# Reshaping a Nanobody Surface Against a Bacterial S4 Domain

The target is an RNA-binding S4 domain-containing protein from bacteria.

Target sequence: MAKVFQLAREDIRLDALLKEAGIASSGGEAKHLIQSGQVRVDGAVELRRSTRLGPGMTVRVGPHELRLAGPPASPTP

Starting nanobody, numbered sequentially from its first residue: QVQLQESGGGLVQPGGSLRLSCAASGTGASLKAAGWYRQAPGKERELVASIGGNGGTYYAESVEGRFTISRDNVKNTLYLQMNSLKPEDTAMYYCRDYTRDSWGQGTQVTVSS

Folding the sequences together gives this model.
């Protein structure tokens, strides 16, 4: 089941994504998931916790699948 | 190392079209997740469109329906087709490779009557 993750900015680190999506409860858990080969970005295993992700990309970790959406349009002042 | 080179910018009348290209070169120059950004004078750089490694696309609201991002995996080239151009689209346009966090030098697009 793919879930849309709305980015707050134009990119995000992979480890931060896992934390903000609630998949990892800590930076250490995010690091472990990534470095143990459990995370796929656009279908390929990603081992670098600092990898930048942008809108249009998909991340899969176990049963979780996230599709990254762009930041919302800025409210006009 | 990956080198990114944008081209296709220029001066165009409102309502006109341009196609920007971003060619990737260098060892391991295989474009996957990539995007186009722009920066107008006095403004912050903003994301215009992006494409994921598996083909998922994103467009900023201000350009959706007018711009189309695409990628040629054989040529390792990213494209931005810009139609129905408006003066507000005037900016320096930059290519970004998300995989290597690399940026091009930029190509100027000027939309003026």
């Amino acid at each position: 089941m793919a879930k849309v993750f709305q980015l707050a900015r134009e990119d995000i680190r992979l480890d931060a994504l896992l934390k903000e999506a609630g998949i990892a409860s800590s930076g250490g858990e995010a690091k472990h998931l990534i470095q143990s080969g459990q995370v796929r970005v656009d279908g390929a295993v990603e081992l670098r916790r600092s990898t930048r992700l942008g809108p249009g990309m998909t991340v899969r970790v176990g049963p979780h699948e996230l599709r990254l959406a762009g930041p919302p349009a800025s409210p006009t002042p | 190392q990956v080198q990114l080179q944008e081209s296709g910018g220029g001066l165009v009348q409102p309502g006109g079209s341009l196609r920007l290209s971003c060619a990737a070169s260098g060892t391991g120059a295989s474009l996957k997740a990539a995007g186009w950004y722009r920066q107008a004078p006095g403004k912050e750089r903003e994301l215009v469109a992006s494409i994921g490694g598996n083909g998922g696309t994103y467009y900023a609201e201000s350009v959706e329906g007018r711009f189309t991002i695409s990628r040629d995996n054989v040529k390792n080239t990213l494209y931005l087709q810009m139609n129905s151009l408006k003066p507000e689209d005037t900016a320096m346009y930059y290519c970004r490779d998300y995989t290597r966090d690399s940026w091009g030098q930029g190509t100027q697009v000027t939309v003026s009557s």

The structures and binding effects described here were all calculated; none was measured.

## 1. G53S + N54D

The nanobody bearing G53S + N54D was predicted to engage the target less tightly than the starting design did. Both swaps fell in CDR2. Beforehand, the backbone of binder Gly53 hydrogen-bonded to the target's Asp42, and binder Asn54 packed against that same residue. Neither new side chain could be placed with confidence. One plausible reason is that Asp54 brought a negative charge towards the acidic Asp42, but the paired swaps cannot be separated. The starting design was kept.

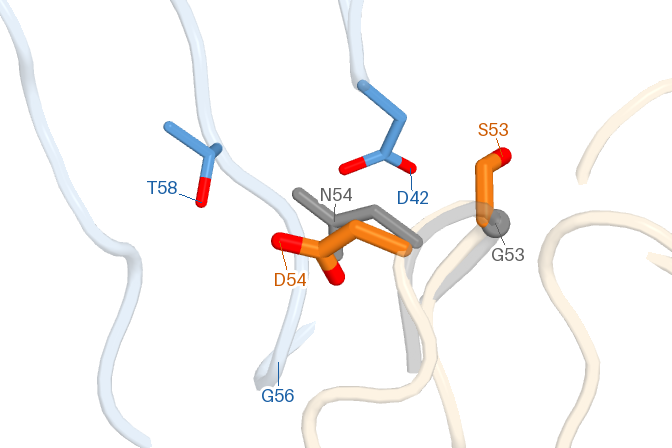
Close-up of G53S + N54D laid onto the earlier design's pose, with old side chains in gray, new ones in orange, and the target's Asp42, Gly56 and Thr58 in blue. Each close-up shows one of several predicted models, with close polar atoms joined by dashes; the text counts only contacts that most of the models share.

## 2. K32R

Variant K32R was a binder predicted to be on par with the best design so far. Lys32, in CDR1, had made no steady contact with the target. Its replacement, Arg32, used its side chain to hydrogen-bond to the backbone of the target's Asp42. The added contact apparently brought little net benefit, and the model does not show why. The swap was not carried forward.

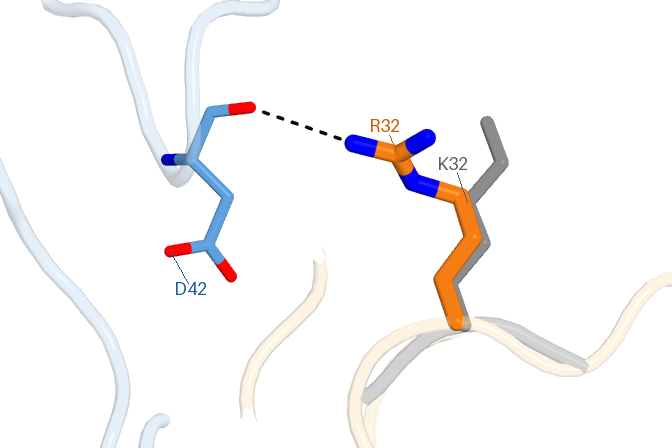
Close-up of K32R beside the target's Asp42.

## 3. S50W + Y98H

Summed up in a word, S50W + Y98H was predicted to be worse. In the best design so far, the side chain of Ser50 (CDR2) hydrogen-bonded to the backbone of the target's Pro55, while Tyr98 (CDR3) packed on the target's Gly54. Neither Trp50 nor His98 settled into a reliable modelled position. Trp is far bulkier than Ser, and His is smaller and more polar than Tyr, so either change may have disturbed the fit. The trial could not say which mattered more, and both were dropped.

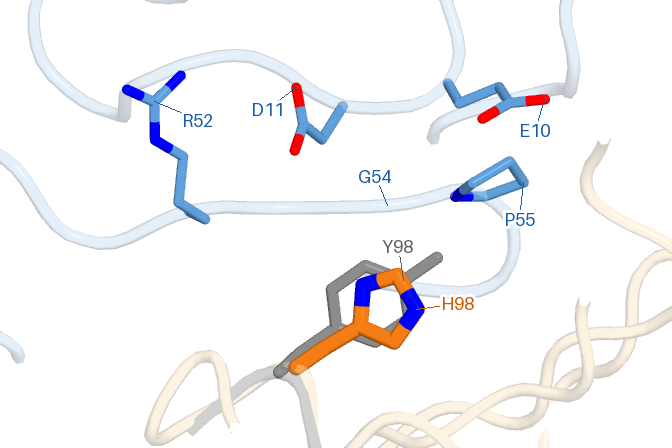
Close-up of Y98H laid onto the earlier design's pose, with the target's Glu10, Asp11, Arg52, Gly54 and Pro55.

## 4. Y58M

In the computational screen, Y58M was predicted to weaken binding. Tyr58, near the end of CDR2, had packed against the target's Pro55 and Gly70. Met58 had no dependable modelled placement there. Met is also greasy, but it lacks an aromatic ring, and losing that broad, flat surface probably cost contact with the proline and glycine. Tyr58 stayed.

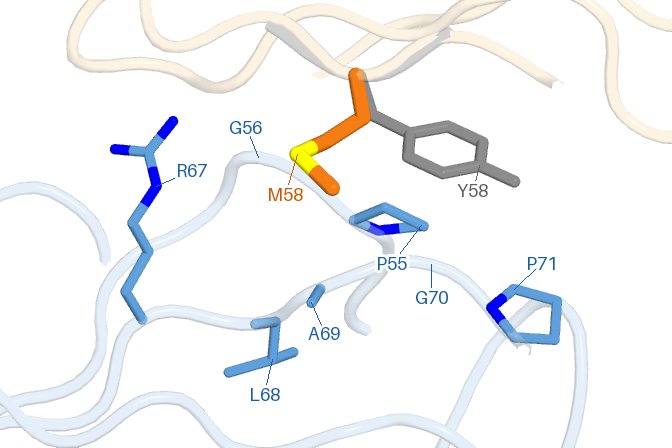
Close-up of Y58M laid onto the earlier design's pose, with the target's Pro55, Gly56, Arg67, Leu68, Ala69, Gly70 and Pro71.

## 5. T99R

The nanobody bearing T99R was predicted to engage the target more tightly than the best design so far did. Thr99, in CDR3, had made no steady contact. Arg99 formed a salt bridge with the target's Glu46, and its backbone hydrogen-bonded to the target's Arg48. Elsewhere, binder Glu61 now packed on the target's Ala73 and binder Asp101 on its Arg52. The likely gain was the pairing of opposite charges where a neutral side chain had been idle. T99R was carried forward.

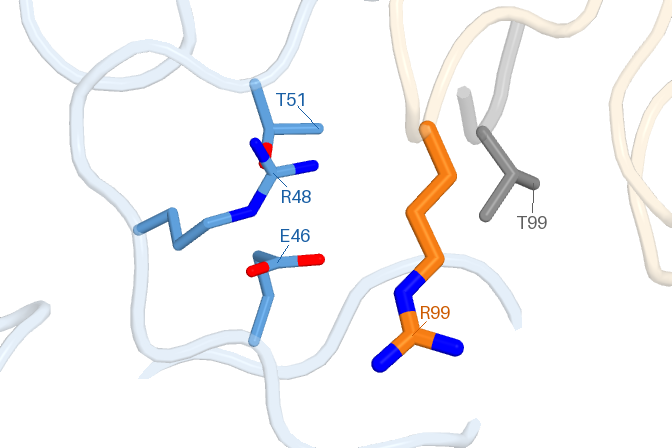
Close-up of T99R beside the target's Glu46, Arg48 and Thr51.

## 6. N54D

Variant N54D, made this time without a partner, was a binder predicted to be looser than the best design so far. Asn54 in CDR2 had packed on the target's Asp42. Asp54 kept only marginal contact with the target's Gly56 and Thr58. The two side chains are nearly the same size, so the new negative charge, unwelcome near Asp42, is the likelier culprit. Asn54 was retained.

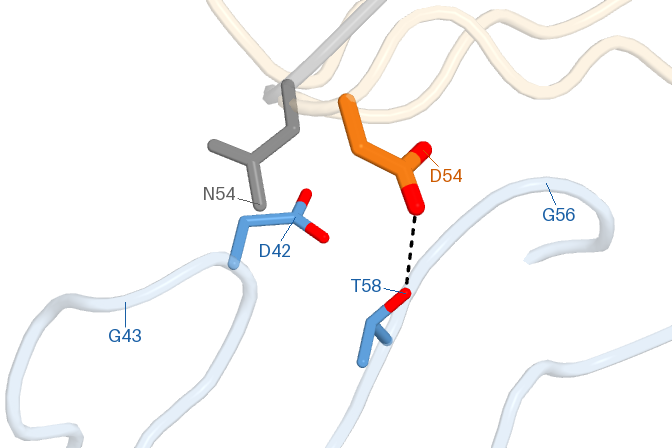
Close-up of N54D beside the target's Asp42, Gly43, Gly56 and Thr58.

## 7. A33R

Summed up in a word, A33R was predicted to be better. Ala33, in CDR1, had packed only on the target's Met57. Arg33 kept that contact and added Val41, a salt bridge with Glu46, and side-chain hydrogen bonds to Thr51 and to the backbone of Arg52. The backbone of binder Arg99 also gained a hydrogen bond to Thr51, though binder Glu61 lost its packing on Ala73. A long, positively charged side chain probably suited this spot because it could meet an acid and several polar groups together. A33R joined T99R in the best design so far.

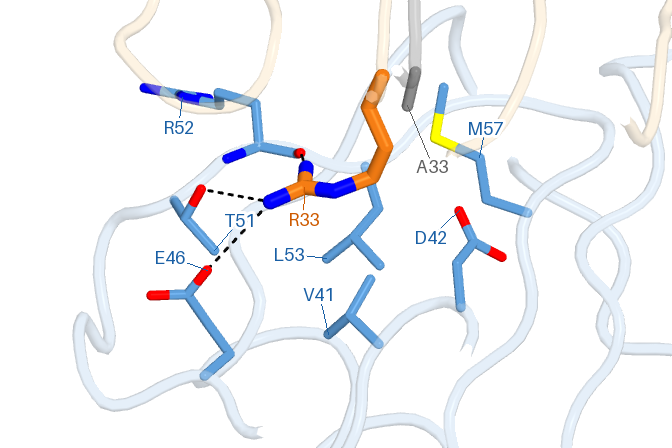
Close-up of A33R beside the target's Val41, Asp42, Glu46, Thr51, Arg52, Leu53 and Met57.

## 8. R33H + G53V

In the computational screen, R33H + G53V was predicted to weaken binding by a wide margin. The first swap replaced the newly installed Arg33, with its salt bridge to the target's Glu46 and its hydrogen bonds; the second altered Gly53, whose backbone hydrogen-bonded to the target's Asp42. Neither His33 nor Val53 had a trustworthy modelled position. Shorter and less reliably charged, His probably could not replace Arg's contacts, but the share owed to each swap remains unknown. Both were rejected.

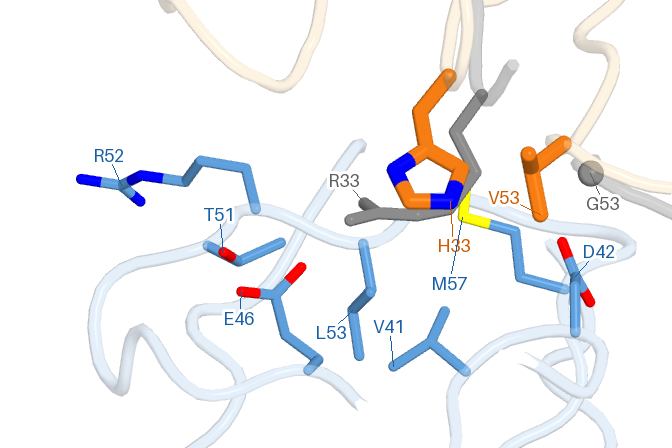
Close-up of R33H + G53V beside the target's Val41, Asp42, Glu46, Thr51, Arg52, Leu53 and Met57.

## 9. G56S

The nanobody bearing G56S was predicted to engage the target less tightly than the best design so far did. Binder Gly56, in CDR2, had only grazed the target's own Gly56. Ser56 gained a side-chain hydrogen bond to the backbone of that target residue. On contacts alone this looks like an improvement, so they do not explain the result. The binder kept its glycine.

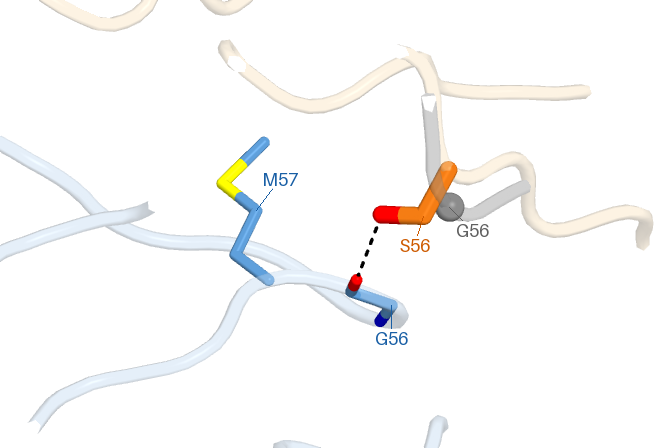
Close-up of G56S beside the target's Gly56 and Met57.

## 10. G53E

Variant G53E was a binder predicted to be far looser than the best design so far. The backbone hydrogen bond from position 53 in CDR2 to the target's Asp42 survived, and the Glu53 side chain also packed on Asp42. Yet that extra contact set one acid against another, and repulsion between like charges may have outweighed it. Gly53 remained.

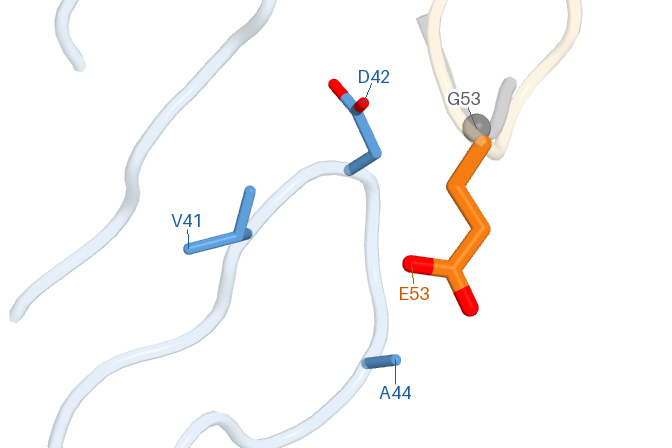
Close-up of G53E beside the target's Val41, Asp42 and Ala44.

## 11. N54D

Summed up in a word, N54D was again predicted to be worse, now in the background containing Arg33 and Arg99. Asn54 had packed on the target's Asp42; Asp54 instead placed a like charge close to it. As before, a neutral side chain probably suited this acidic neighbor better. The swap was discarded.

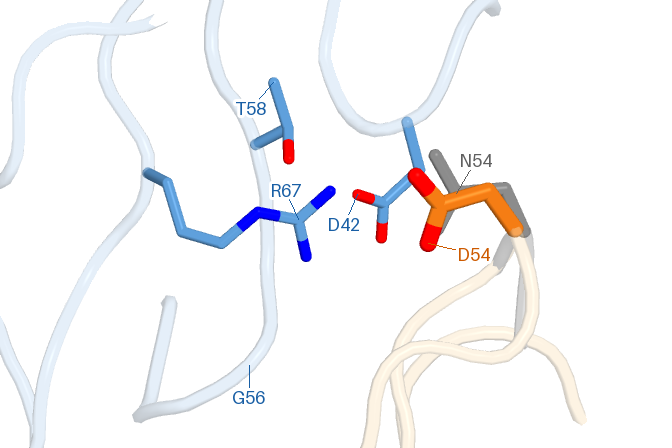
Close-up of N54D beside the target's Asp42, Gly56, Thr58 and Arg67.

## 12. G52K + G53Y

In the computational screen, G52K + G53Y was predicted to weaken binding severely. Both positions lie in CDR2. Gly52 had lightly touched the target's Asp42, Gly56 and Met57, while the backbone of Gly53 hydrogen-bonded to Asp42. Neither Lys52 nor Tyr53 could be positioned with confidence. Two large side chains in place of two glycines may simply have been too bulky, though the trial cannot divide the blame. Both glycines stayed.

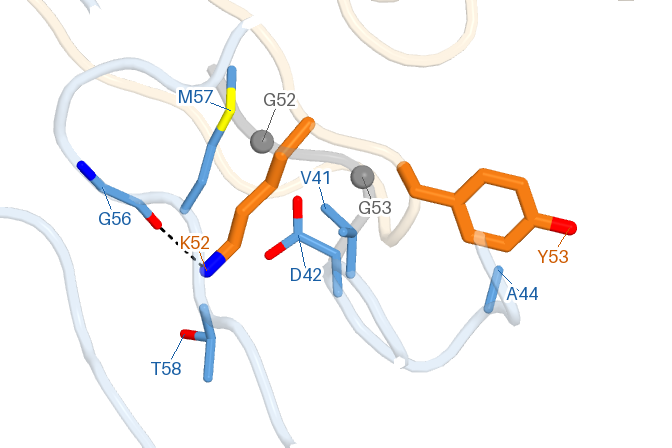
Close-up of G52K + G53Y beside the target's Val41, Asp42, Ala44, Gly56, Met57 and Thr58.

## 13. Y98V

The nanobody bearing Y98V was predicted to engage the target far less tightly than the best design so far did. Tyr98, in CDR3, had by now packed across the target's Arg52, Leu53, Gly54 and Met57. Val98 still reached Arg52 and Leu53 but lost Gly54 and Met57. The smaller, non-aromatic side chain probably covered too little of this surface. Tyr98 was kept.

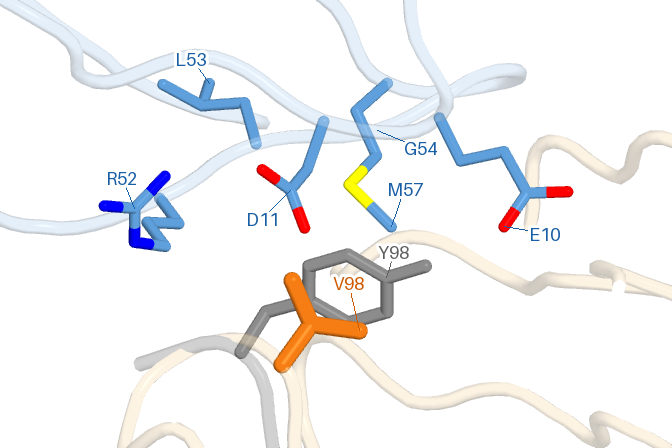
Close-up of Y98V beside the target's Glu10, Asp11, Arg52, Leu53, Gly54 and Met57.

## 14. K32R + G56Y

Variant K32R + G56Y was a binder predicted to be tighter than the best design so far. Arg32 in CDR1 again used its side chain to hydrogen-bond to the backbone of the target's Asp42, and Tyr56 in CDR2 packed on the target's Gly56. The backbone of binder Tyr98 gained a hydrogen bond to Thr51. In exchange, Ser50 lost its hydrogen bond to Pro55, Asn54 its packing on Asp42, and Tyr58 its packing on Gly70. K32R alone had been neutral in an earlier background, which hints that Tyr56's larger aromatic surface helped, but does not prove it. Both swaps were carried forward.

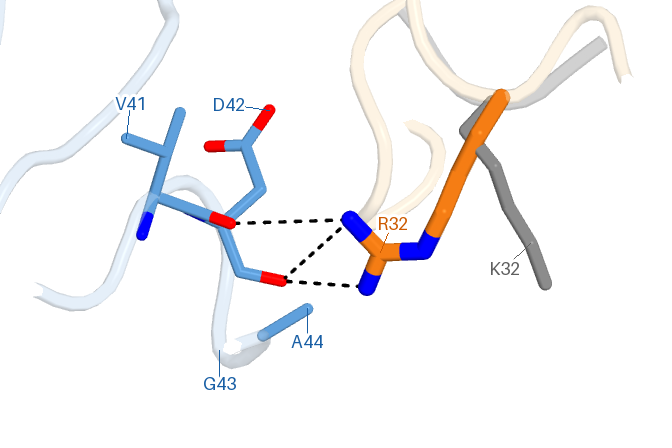
Close-up of K32R beside the target's Val41, Asp42, Gly43 and Ala44.

## 15. G52S + N54T

Summed up in a word, G52S + N54T was predicted to be better. Both swaps were in CDR2, where Gly52 and Asn54 had made only light contact. Ser52 packed on the target's Met57, and Thr54 packed on Asp42. Binder Tyr58 regained its packing on Gly70, while Arg32 lost its hydrogen bond to the backbone of Asp42. Small, uncharged side chains probably filled space here without adding repulsion, although the two effects were not separated. Both joined the best design so far.

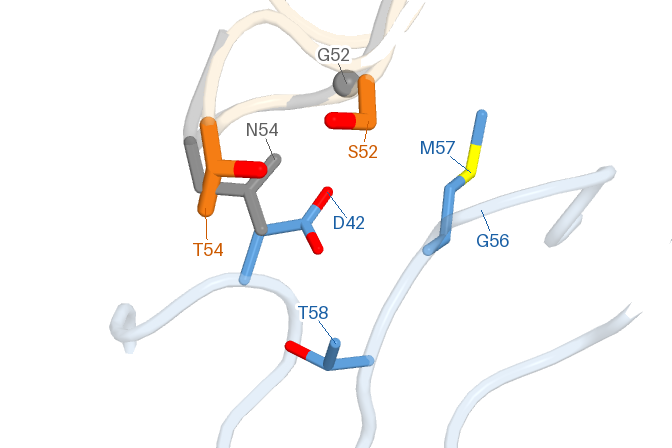
Close-up of G52S + N54T beside the target's Asp42, Gly56, Met57 and Thr58.

## 16. S50L

In the computational screen, S50L was predicted to leave binding about unchanged. Ser50, in CDR2, had only brushed the target's Pro55. Leu50 packed on Gly54, Pro55 and Met57; Arg32 regained its hydrogen bond to the backbone of Asp42, and Arg33 packed on Asp42. Greasy contact may have been offset by a cost the model does not reveal. Ser50 was kept.

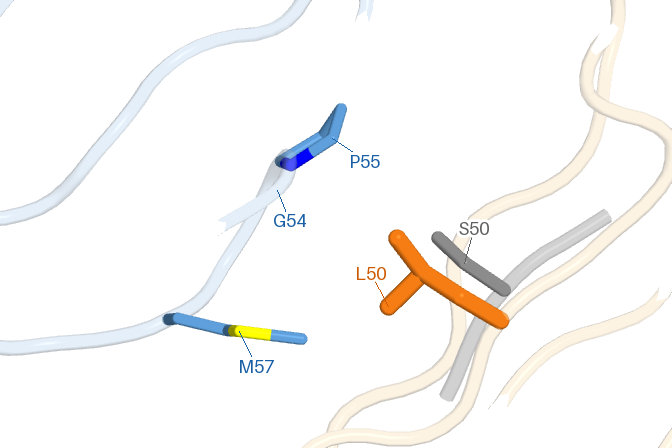
Close-up of S50L beside the target's Gly54, Pro55 and Met57.

## The final design

The overall best was the variant from trial 15, carrying K32R, A33R, G52S, N54T, G56Y and T99R. It was predicted to bind far more tightly than the starting design.

Final nanobody: QVQLQESGGGLVQPGGSLRLSCAASGTGASLRRAGWYRQAPGKERELVASISGTGYTYYAESVEGRFTISRDNVKNTLYLQMNSLKPEDTAMYYCRDYRRDSWGQGTQVTVSS

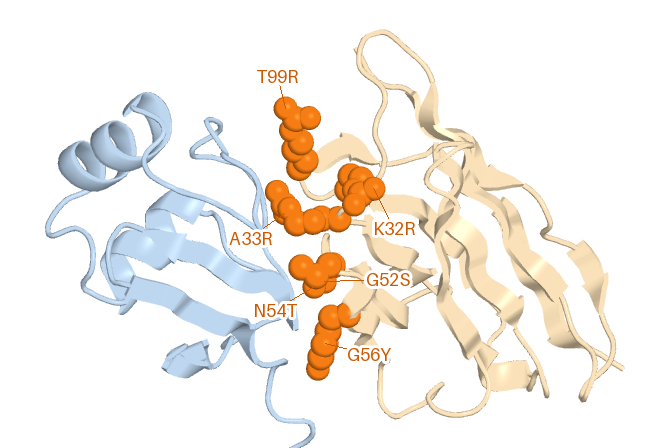
The whole final complex, with the target in pale blue, the binder in pale orange, and side chains that differ from the start shown as orange spheres.

## What this target wants from a binder

The predictions favor long, positively charged side chains facing the target's Glu46: Arg at binder positions 33 and 99 each helped when introduced alone. They also favor aromatic breadth. Tyr98 covered the stretch from Arg52 to Gly54 together with Met57, and Tyr58 covered Pro55 and Gly70; Val at 98 and Met at 58 were both predicted to be worse. Tyr56 looks useful too, though it arrived with K32R.

Near the target's Asp42, the predictions favor small, uncharged residues. Asp at binder position 54 fared worse in every trial, twice as the only swap, whereas Thr54 came in with a successful pair. Gly53 is best left alone: every variant that replaced it was predicted to be weaker, though only Glu was tested by itself. Position 52 accepted Ser within a favorable pair, while Lys52 appeared only in a poor one. Position 50 tolerated Leu without gain.

Above all, avoid adding acids beside Asp42 or trimming the tyrosines. A new contact is not proof of improvement either, as G56S and G53E showed in these predictions.